User: Which surface does this 71-residue minibinder cover on thiamine diphosphokinase from Erysipelotrichaceae?

Target: MEASVVIILKRCESIPTAENYIGVDKGALTLARSGKRMLLAIGDFDSVEESDLSCIKEYSDAFIQLNTIKDDTDGEAAVMYAIGKGYQKIHLYGGLGGRVDHAMINLRLVSRFPETVYLHDENNFIYSLGEGIHSIGKRDYTYISFFTEDESIITLEGMKYPLTNQKLTNKDTYTTSNEILEEMGIVTVHTGKVTVIQSKDA

Starting binder: SLSPLEQLQQDKEFLADVFALVEEDESALRTFERLMAGFEEYSAESQDDIAIFIMDYYSVTIKEWKERKAQ

Structure prediction before any mutation:
């Protein structure tokens, strides 16, 4: 079983069940208030009251308060820490919605660490895939969409709109709102890497 | 028997890589500065937590940095 951790960022309303947690900024408070112990609480905690800070410390194995100089997201630091600690699957919650600039940073982390960093919210599941053949479960999502930062060559099987050895560039938009037909689809990444967004309507 | 901080301080090759990295990478420099702000004022336990964080964080960033330089 691969070691995994759930990282709760500052915008998270619900907490998935997991064995390991990391709390970032207000995400650490969310964990503490829910009685969840965390491996690490990290952030500037600039907007956290003293009594709440004590609560976070009580529920943390390690606590790191960063300098408050203009850095609105500490999610990257938490991800890098988790990778360095040996976690192979890292699930980010609370990183979508609100400020788009923060969401962009979290999406870049997904692309930077393929098959490692997974970004979640109620209706979205986002990750990236490196070269290889990947079996992808439809799960509870209606749509599956594909993006690349530069260029990739992909093959899509078991989907409403199949592709074969198709070049995808960062200007292409035709790979959105595909659908896995049954339980599983196959994504082959021949070159490059691809960001995958599995989504559903509210 | 060595504390995490003592382990970090004795790993001269790792520290040399960290210092070379932060000279070239603005994000790595900012993280380092944020971690070390007020370091001397922290308890031994907090200093050890930071030392562990530095070792874990920078092992990844150094690896990425060296890979970029090889391209």
């Amino acid at each position: 079983m691969e070691a995994s951790v759930v990282i709760i960022l500052k915008r998270c309303e619900s907490i998935p069940t997991a064995e390991n947690y990391i709390g970032v900024d207000k995400g650490a408070l969310t964990l503490a208030r829910s009685g969840k112990r965390m491996l690490l609480a990290i952030g500037d905690f600039d907007s956290v009251e003293e009594s709440d800070l004590s609560c976070i410390k009580e529920y943390s194995d390690a606590f790191i308060q960063l300098n408050t100089i203009k850095d609105d997201t500490d999610g990257e630091a938490a991800v890098m820490y988790a990778i360095g600690k040996g976690y192979q699957k890292i699930h980010l919650y609370g990183g979508l919605g609100g400020r788009v600039d923060h969401a962009m940073i979290n999406l870049r982390l997904v692309s930077r660490f393929p098959e490692t960093v997974y970004l979640h919210d109620e209706n979205n599941f986002i990750y990236s895939l490196g070269e290889g053949i990947h079996s992808i479960g439809k799960r509870d999502y209606t749509y599956i969409s594909f993006f690349t930062e530069d260029e990739s060559i992909i093959t899509l099987e078991g989907m409403k709109y199949p592709l074969t050895n198709q070049k995808l560039t960062n200007k292409d938009t035709y790979t959105t709102s595909n659908e896995i037909l049954e339980e599983m689809g196959i994504v082959t990444v021949h070159t490059g890497k691809v960001t995958v967004i599995q989504s559903k309507d509210a | 028997s060595l504390s995490p901080l003592e382990q970090l301080q004795q790993d001269k090759e790792f520290l040399a890589d960290v210092f070379a990295l932060v000279e070239e990478d603005e994000s790595a420099l900012r993280t380092f500065e944020r971690l070390m702000a007020g370091f001397e004022e922290y308890s031994a336990e907090s200093q050890d937590d930071i030392a562990i964080f530095i070792m874990d964080y920078y092992s990844v960033t150094i690896k990425e940095w060296k890979e970029r330089k090889a391209q």

Expert: It covers a largely hydrophobic patch where the target's strands (L40, I42, I64, L66) meet a helix (A77, M80, Y81), bordered by charged residues such as D74, K85 and R112. Binder helices 3 and 4 supply most of the contacts. None of these binders has been made or assayed, so all structures and outcomes are predictions.

User: The first step is I52Y, in binder helix 4, where isoleucine only grazes the target's K85. What happens?

Expert: It underperforms the starting design in silico and is dropped. The tyrosine variant cannot be placed reliably on the target, so contacts offer no explanation.

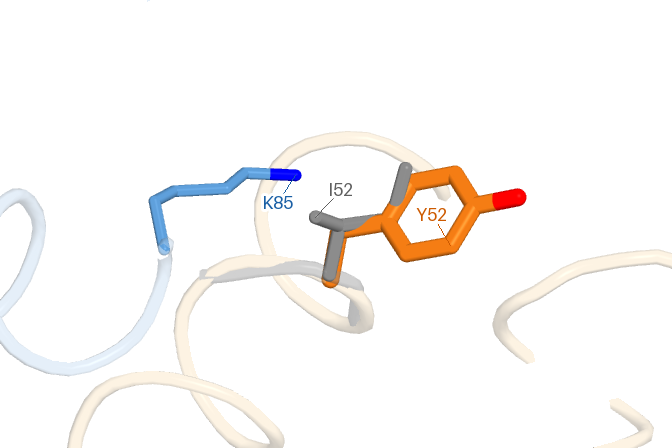
Binder change I52Y beside target K85, with the old side chain gray, the new one orange and target residues blue. Here and below, any dashes link polar atoms that lie close in one sampled model; some don't hold up in repeat predictions, and the text doesn't count them.

User: What about K12P? That lysine, in helix 2, has no consistent contact with the target.

Expert: Predicted binding is about the same, so the starting design stays. Proline makes no consistent contact either. Elsewhere, binder Y42 gains a hydrogen bond to the target's Q65 backbone, and binder R34 stops resting against target N67. Proline often disrupts helices, but this position may lie too far from the interface to matter.

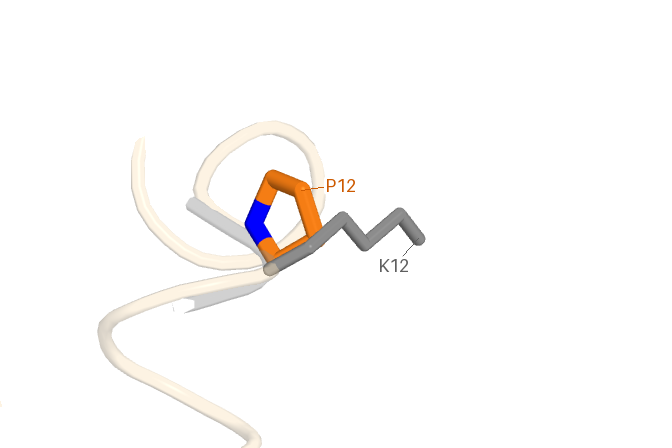
Binder change K12P, with no target residue near enough to draw.

User: And I52D, replacing the isoleucine that brushes target K85?

Expert: This is a predicted gain and becomes the best design so far. Aspartate forms a salt bridge with K85, suggesting that a complementary charge suits this spot better than isoleucine or tyrosine.

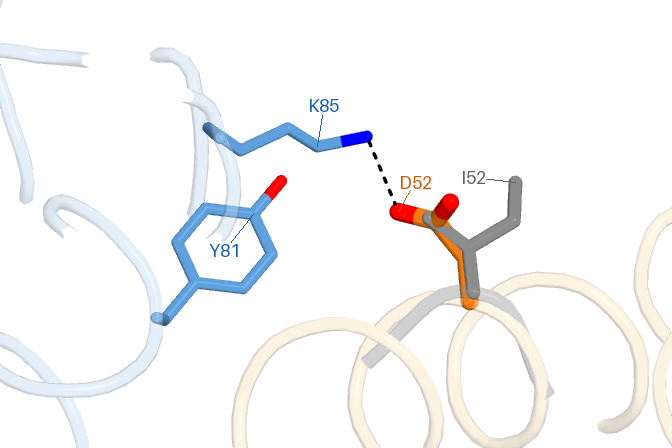
Binder change I52D with target Y81 and K85.

User: Binder R34, in helix 3, lies against target L66, N67 and D71, hydrogen-bonds to the N67 backbone and forms salt bridges with D71 and D74. How does R34W fare?

Expert: It is expected to be a much weaker binder than the best design so far, and arginine stays. No dependable bound arrangement emerges. The bulky, rigid ring may fit poorly against this polar stretch of the target.

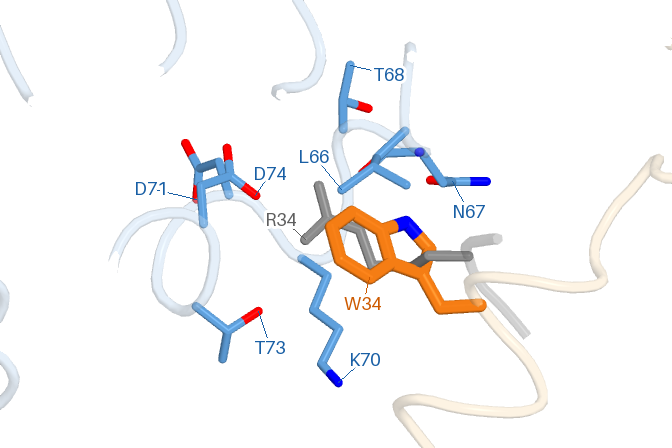
Binder change R34W among target L66, N67, D71 and D74.

User: In helix 4, binder V60 nestles against target M80, I83 and F113. What does V60N do?

Expert: It brings a large predicted loss and is discarded. Its placement is uncertain, but a polar amide would probably give up water here without finding hydrogen-bond partners.

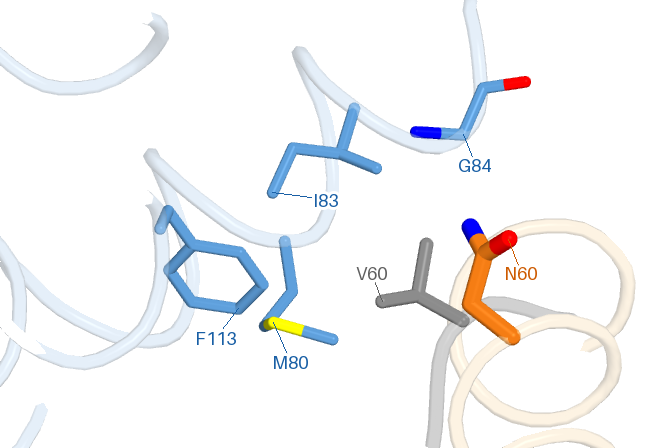
Binder change V60N near target M80, I83 and F113.

User: How about V60W, at the same valine beside target M80, I83 and F113?

Expert: It also underperforms badly in silico, again without a reliable model of the complex, so valine stays. Together, these steps suggest a site that needs a side chain both nonpolar and compact.

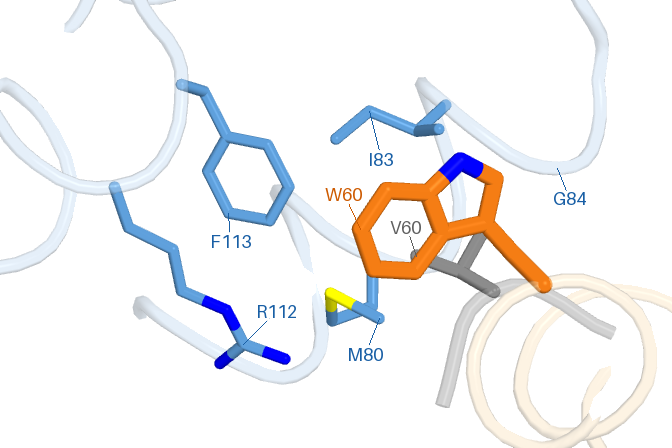
Binder change V60W near target M80, I83, R112 and F113.

User: Binder D49, in helix 4, touches target A62 and hydrogen-bonds to the F63 backbone. What follows from D49E?

Expert: A predicted loss, so aspartate remains. Glutamate still touches A62 but lacks the hydrogen bond. Since the charge is unchanged, the extra methylene probably carries the carboxylate out of position.

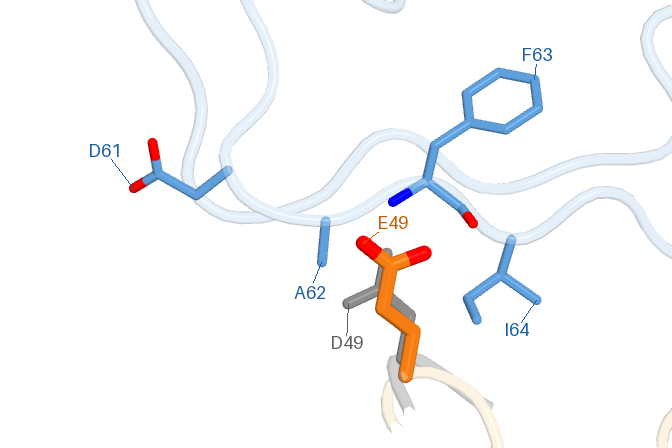
Binder change D49E alongside target D61, A62, F63 and I64.

User: What about T61R, where the helix 4 threonine leans on target M80?

Expert: It outperforms the best design so far by a wide margin in silico and is carried forward with I52D. Arginine keeps the M80 contact but sits near the target's R112, a like charge. Its long aliphatic stem may cover the methionine better, though the contacts do not really explain the gain.

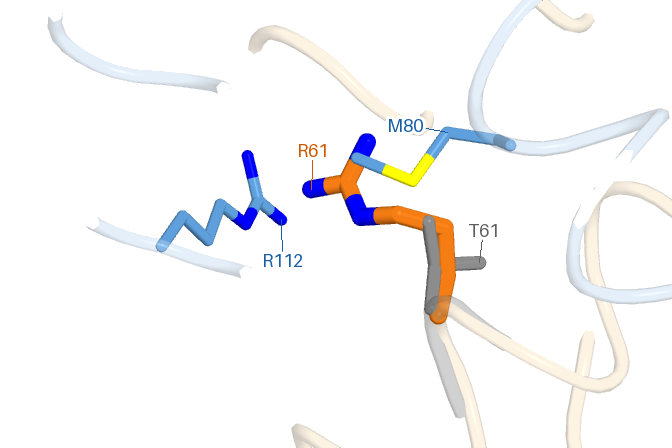
Binder change T61R with target M80 and R112.

User: Further along that helix, E64 forms a salt bridge with target R112 and touches F113. How does E64F compare?

Expert: It is expected to be a weaker binder and is set aside. Phenylalanine still meets F113, but the salt bridge disappears, and binder V60 loses its own contact with F113. An aromatic ring apparently cannot make up for those losses.

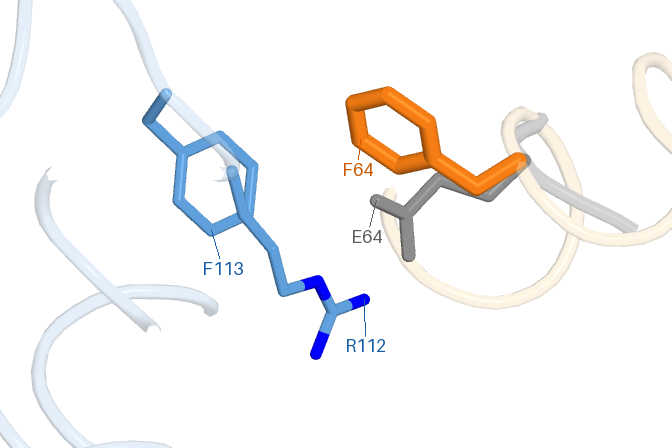
Binder change E64F next to target R112 and F113.

User: Binder T31, in helix 3, has no lasting target contact. What does T31M give?

Expert: A predicted gain, making T31M+I52D+T61R the best design so far. Methionine reaches the target's L66, probably covering nonpolar surface that threonine is too short to reach.

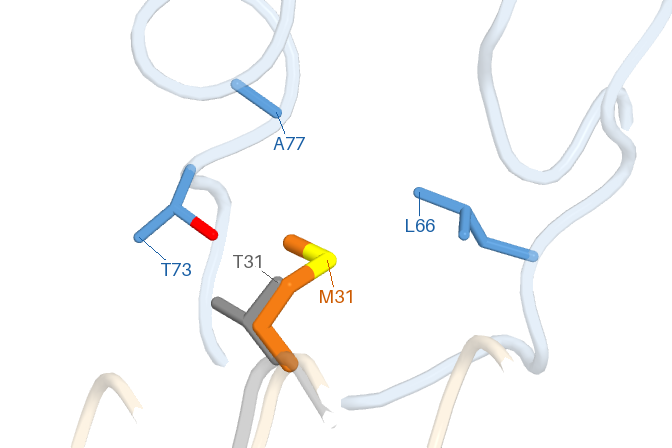
Binder change T31M with target L66, T73 and A77.

User: Binder F53, in helix 4, sits among target L40, I42, I64, A77 and Y81. What happens with F53E?

Expert: The predicted loss is large, and phenylalanine stays. Glutamate retains only I64 and Y81, and binder R61 comes away from target M80. Binder M31 picks up target T73 and A77, and binder R34 hydrogen-bonds to T73, but these seem unable to offset placing a charge in a hydrophobic pocket.

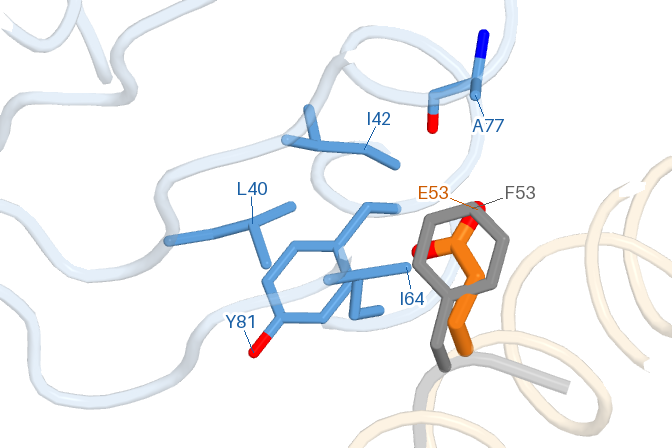
Binder change F53E amid target L40, I42, I64, A77 and Y81.

User: And F53Y, for the phenylalanine in that same pocket?

Expert: It underperforms in silico and is not kept. Tyrosine preserves the ring's contacts and adds a hydrogen bond to the target's A77 backbone, while binder Y57 loses touch with A77. Accommodating the hydroxyl probably costs more than the bond returns.

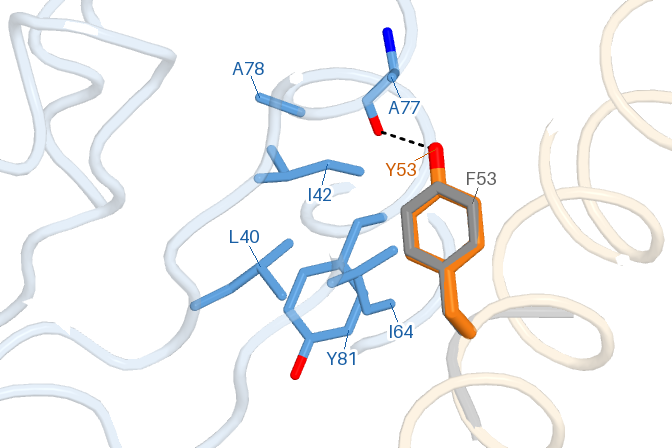
Binder change F53Y amid target L40, I42, I64, A77, A78 and Y81.

User: Binder D56, in helix 4, rests on target Y81, G84 and K85, with a salt bridge to K85. What about D56A?

Expert: This variant is expected to be a stronger binder, so the change joins the best design so far. Alanine gives up the salt bridge but touches the same residues, and binder D52 gains a hydrogen bond to target Y81. With D52 already paired to K85, a second acid nearby may be redundant or repel its neighbor. Alanine also favors helices.

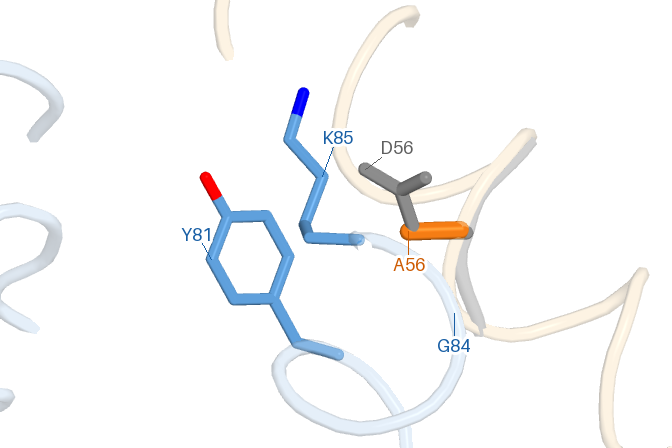
Binder change D56A against target Y81, G84 and K85.

User: Binder R34 now touches target L66 and I69, hydrogen-bonds to T73 and the N67 backbone, and forms a salt bridge with D74. What does R34P do?

Expert: It comes out about level in silico, so arginine is retained. Proline only skims target L66, N67 and T68, while binder I50 gains contact with target I64. Arginine's polar network may therefore add little overall, and tryptophan's problem may be mainly its bulk.

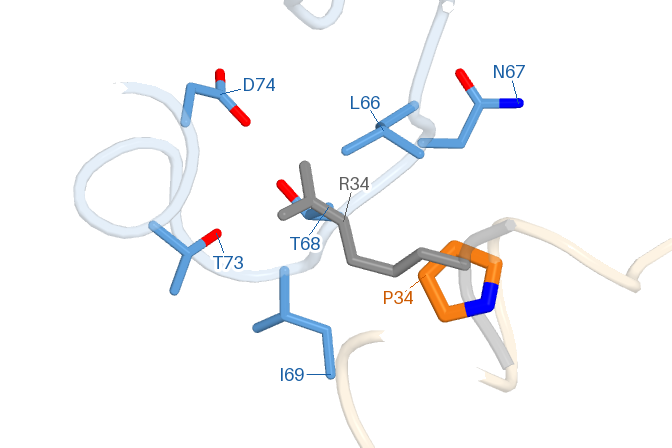
Binder change R34P near target L66, N67, T68, I69, T73 and D74.

User: How does F53I fare, replacing the ring held by target L40, I42, I64, A77 and Y81?

Expert: It is expected to bind far more weakly and is dropped. Isoleucine reaches only I64 and Y81, and binder L35 loses contact with target L66. Hydrophobicity alone seems insufficient without the ring's reach and shape.

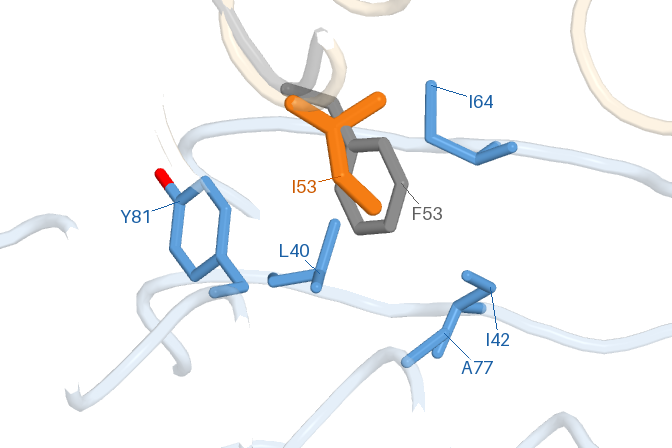
Binder change F53I amid target L40, I42, I64, A77 and Y81.

User: Which design comes out best overall?

Expert: T31M+I52D+D56A+T61R, which far outperforms the starting design in silico and has a confidently predicted interface.

Its sequence: SLSPLEQLQQDKEFLADVFALVEEDESALRMFERLMAGFEEYSAESQDDIADFIMAYYSVRIKEWKERKAQ

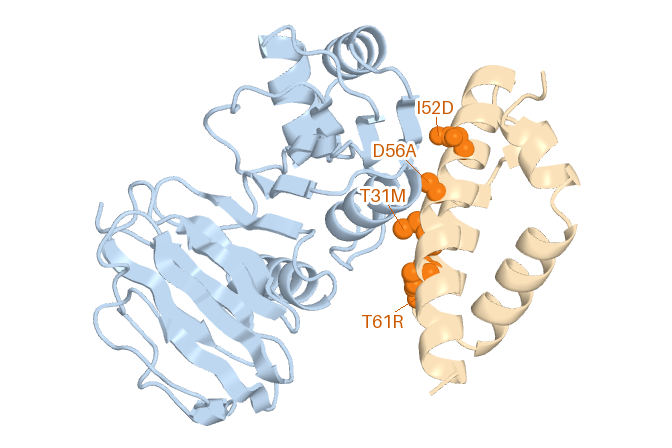
The whole final complex, with the target pale blue, the binder pale orange and the side chains of T31M+I52D+D56A+T61R as orange spheres.

User: What does this target want from a binder?

Expert: The predictions favor a closely fitted nonpolar core on binder helix 4: phenylalanine at 53, between the target's strands and helix, and compact valine at 60, against target M80, I83 and F113.

Around that core, they favor aspartate at binder position 49 for the target's F63 backbone, aspartate at 52 for target K85 and Y81, and glutamate at 64 for target R112. Alanine suits position 56, at least with D52 present, and arginine suits 61, beside target M80, for reasons that remain unclear. On binder helix 3, methionine is favored at 31, although its contact with target L66 is not a steady feature of the final model. Position 34 accepts arginine or proline.

The predictions argue against tryptophan at binder positions 34 and 60, asparagine at 60, tyrosine at 52, a longer acid at 49, and trading the salt bridge at 64 for a ring. At 53 they disfavor even an added hydroxyl, and a charged or shorter branched side chain much more so.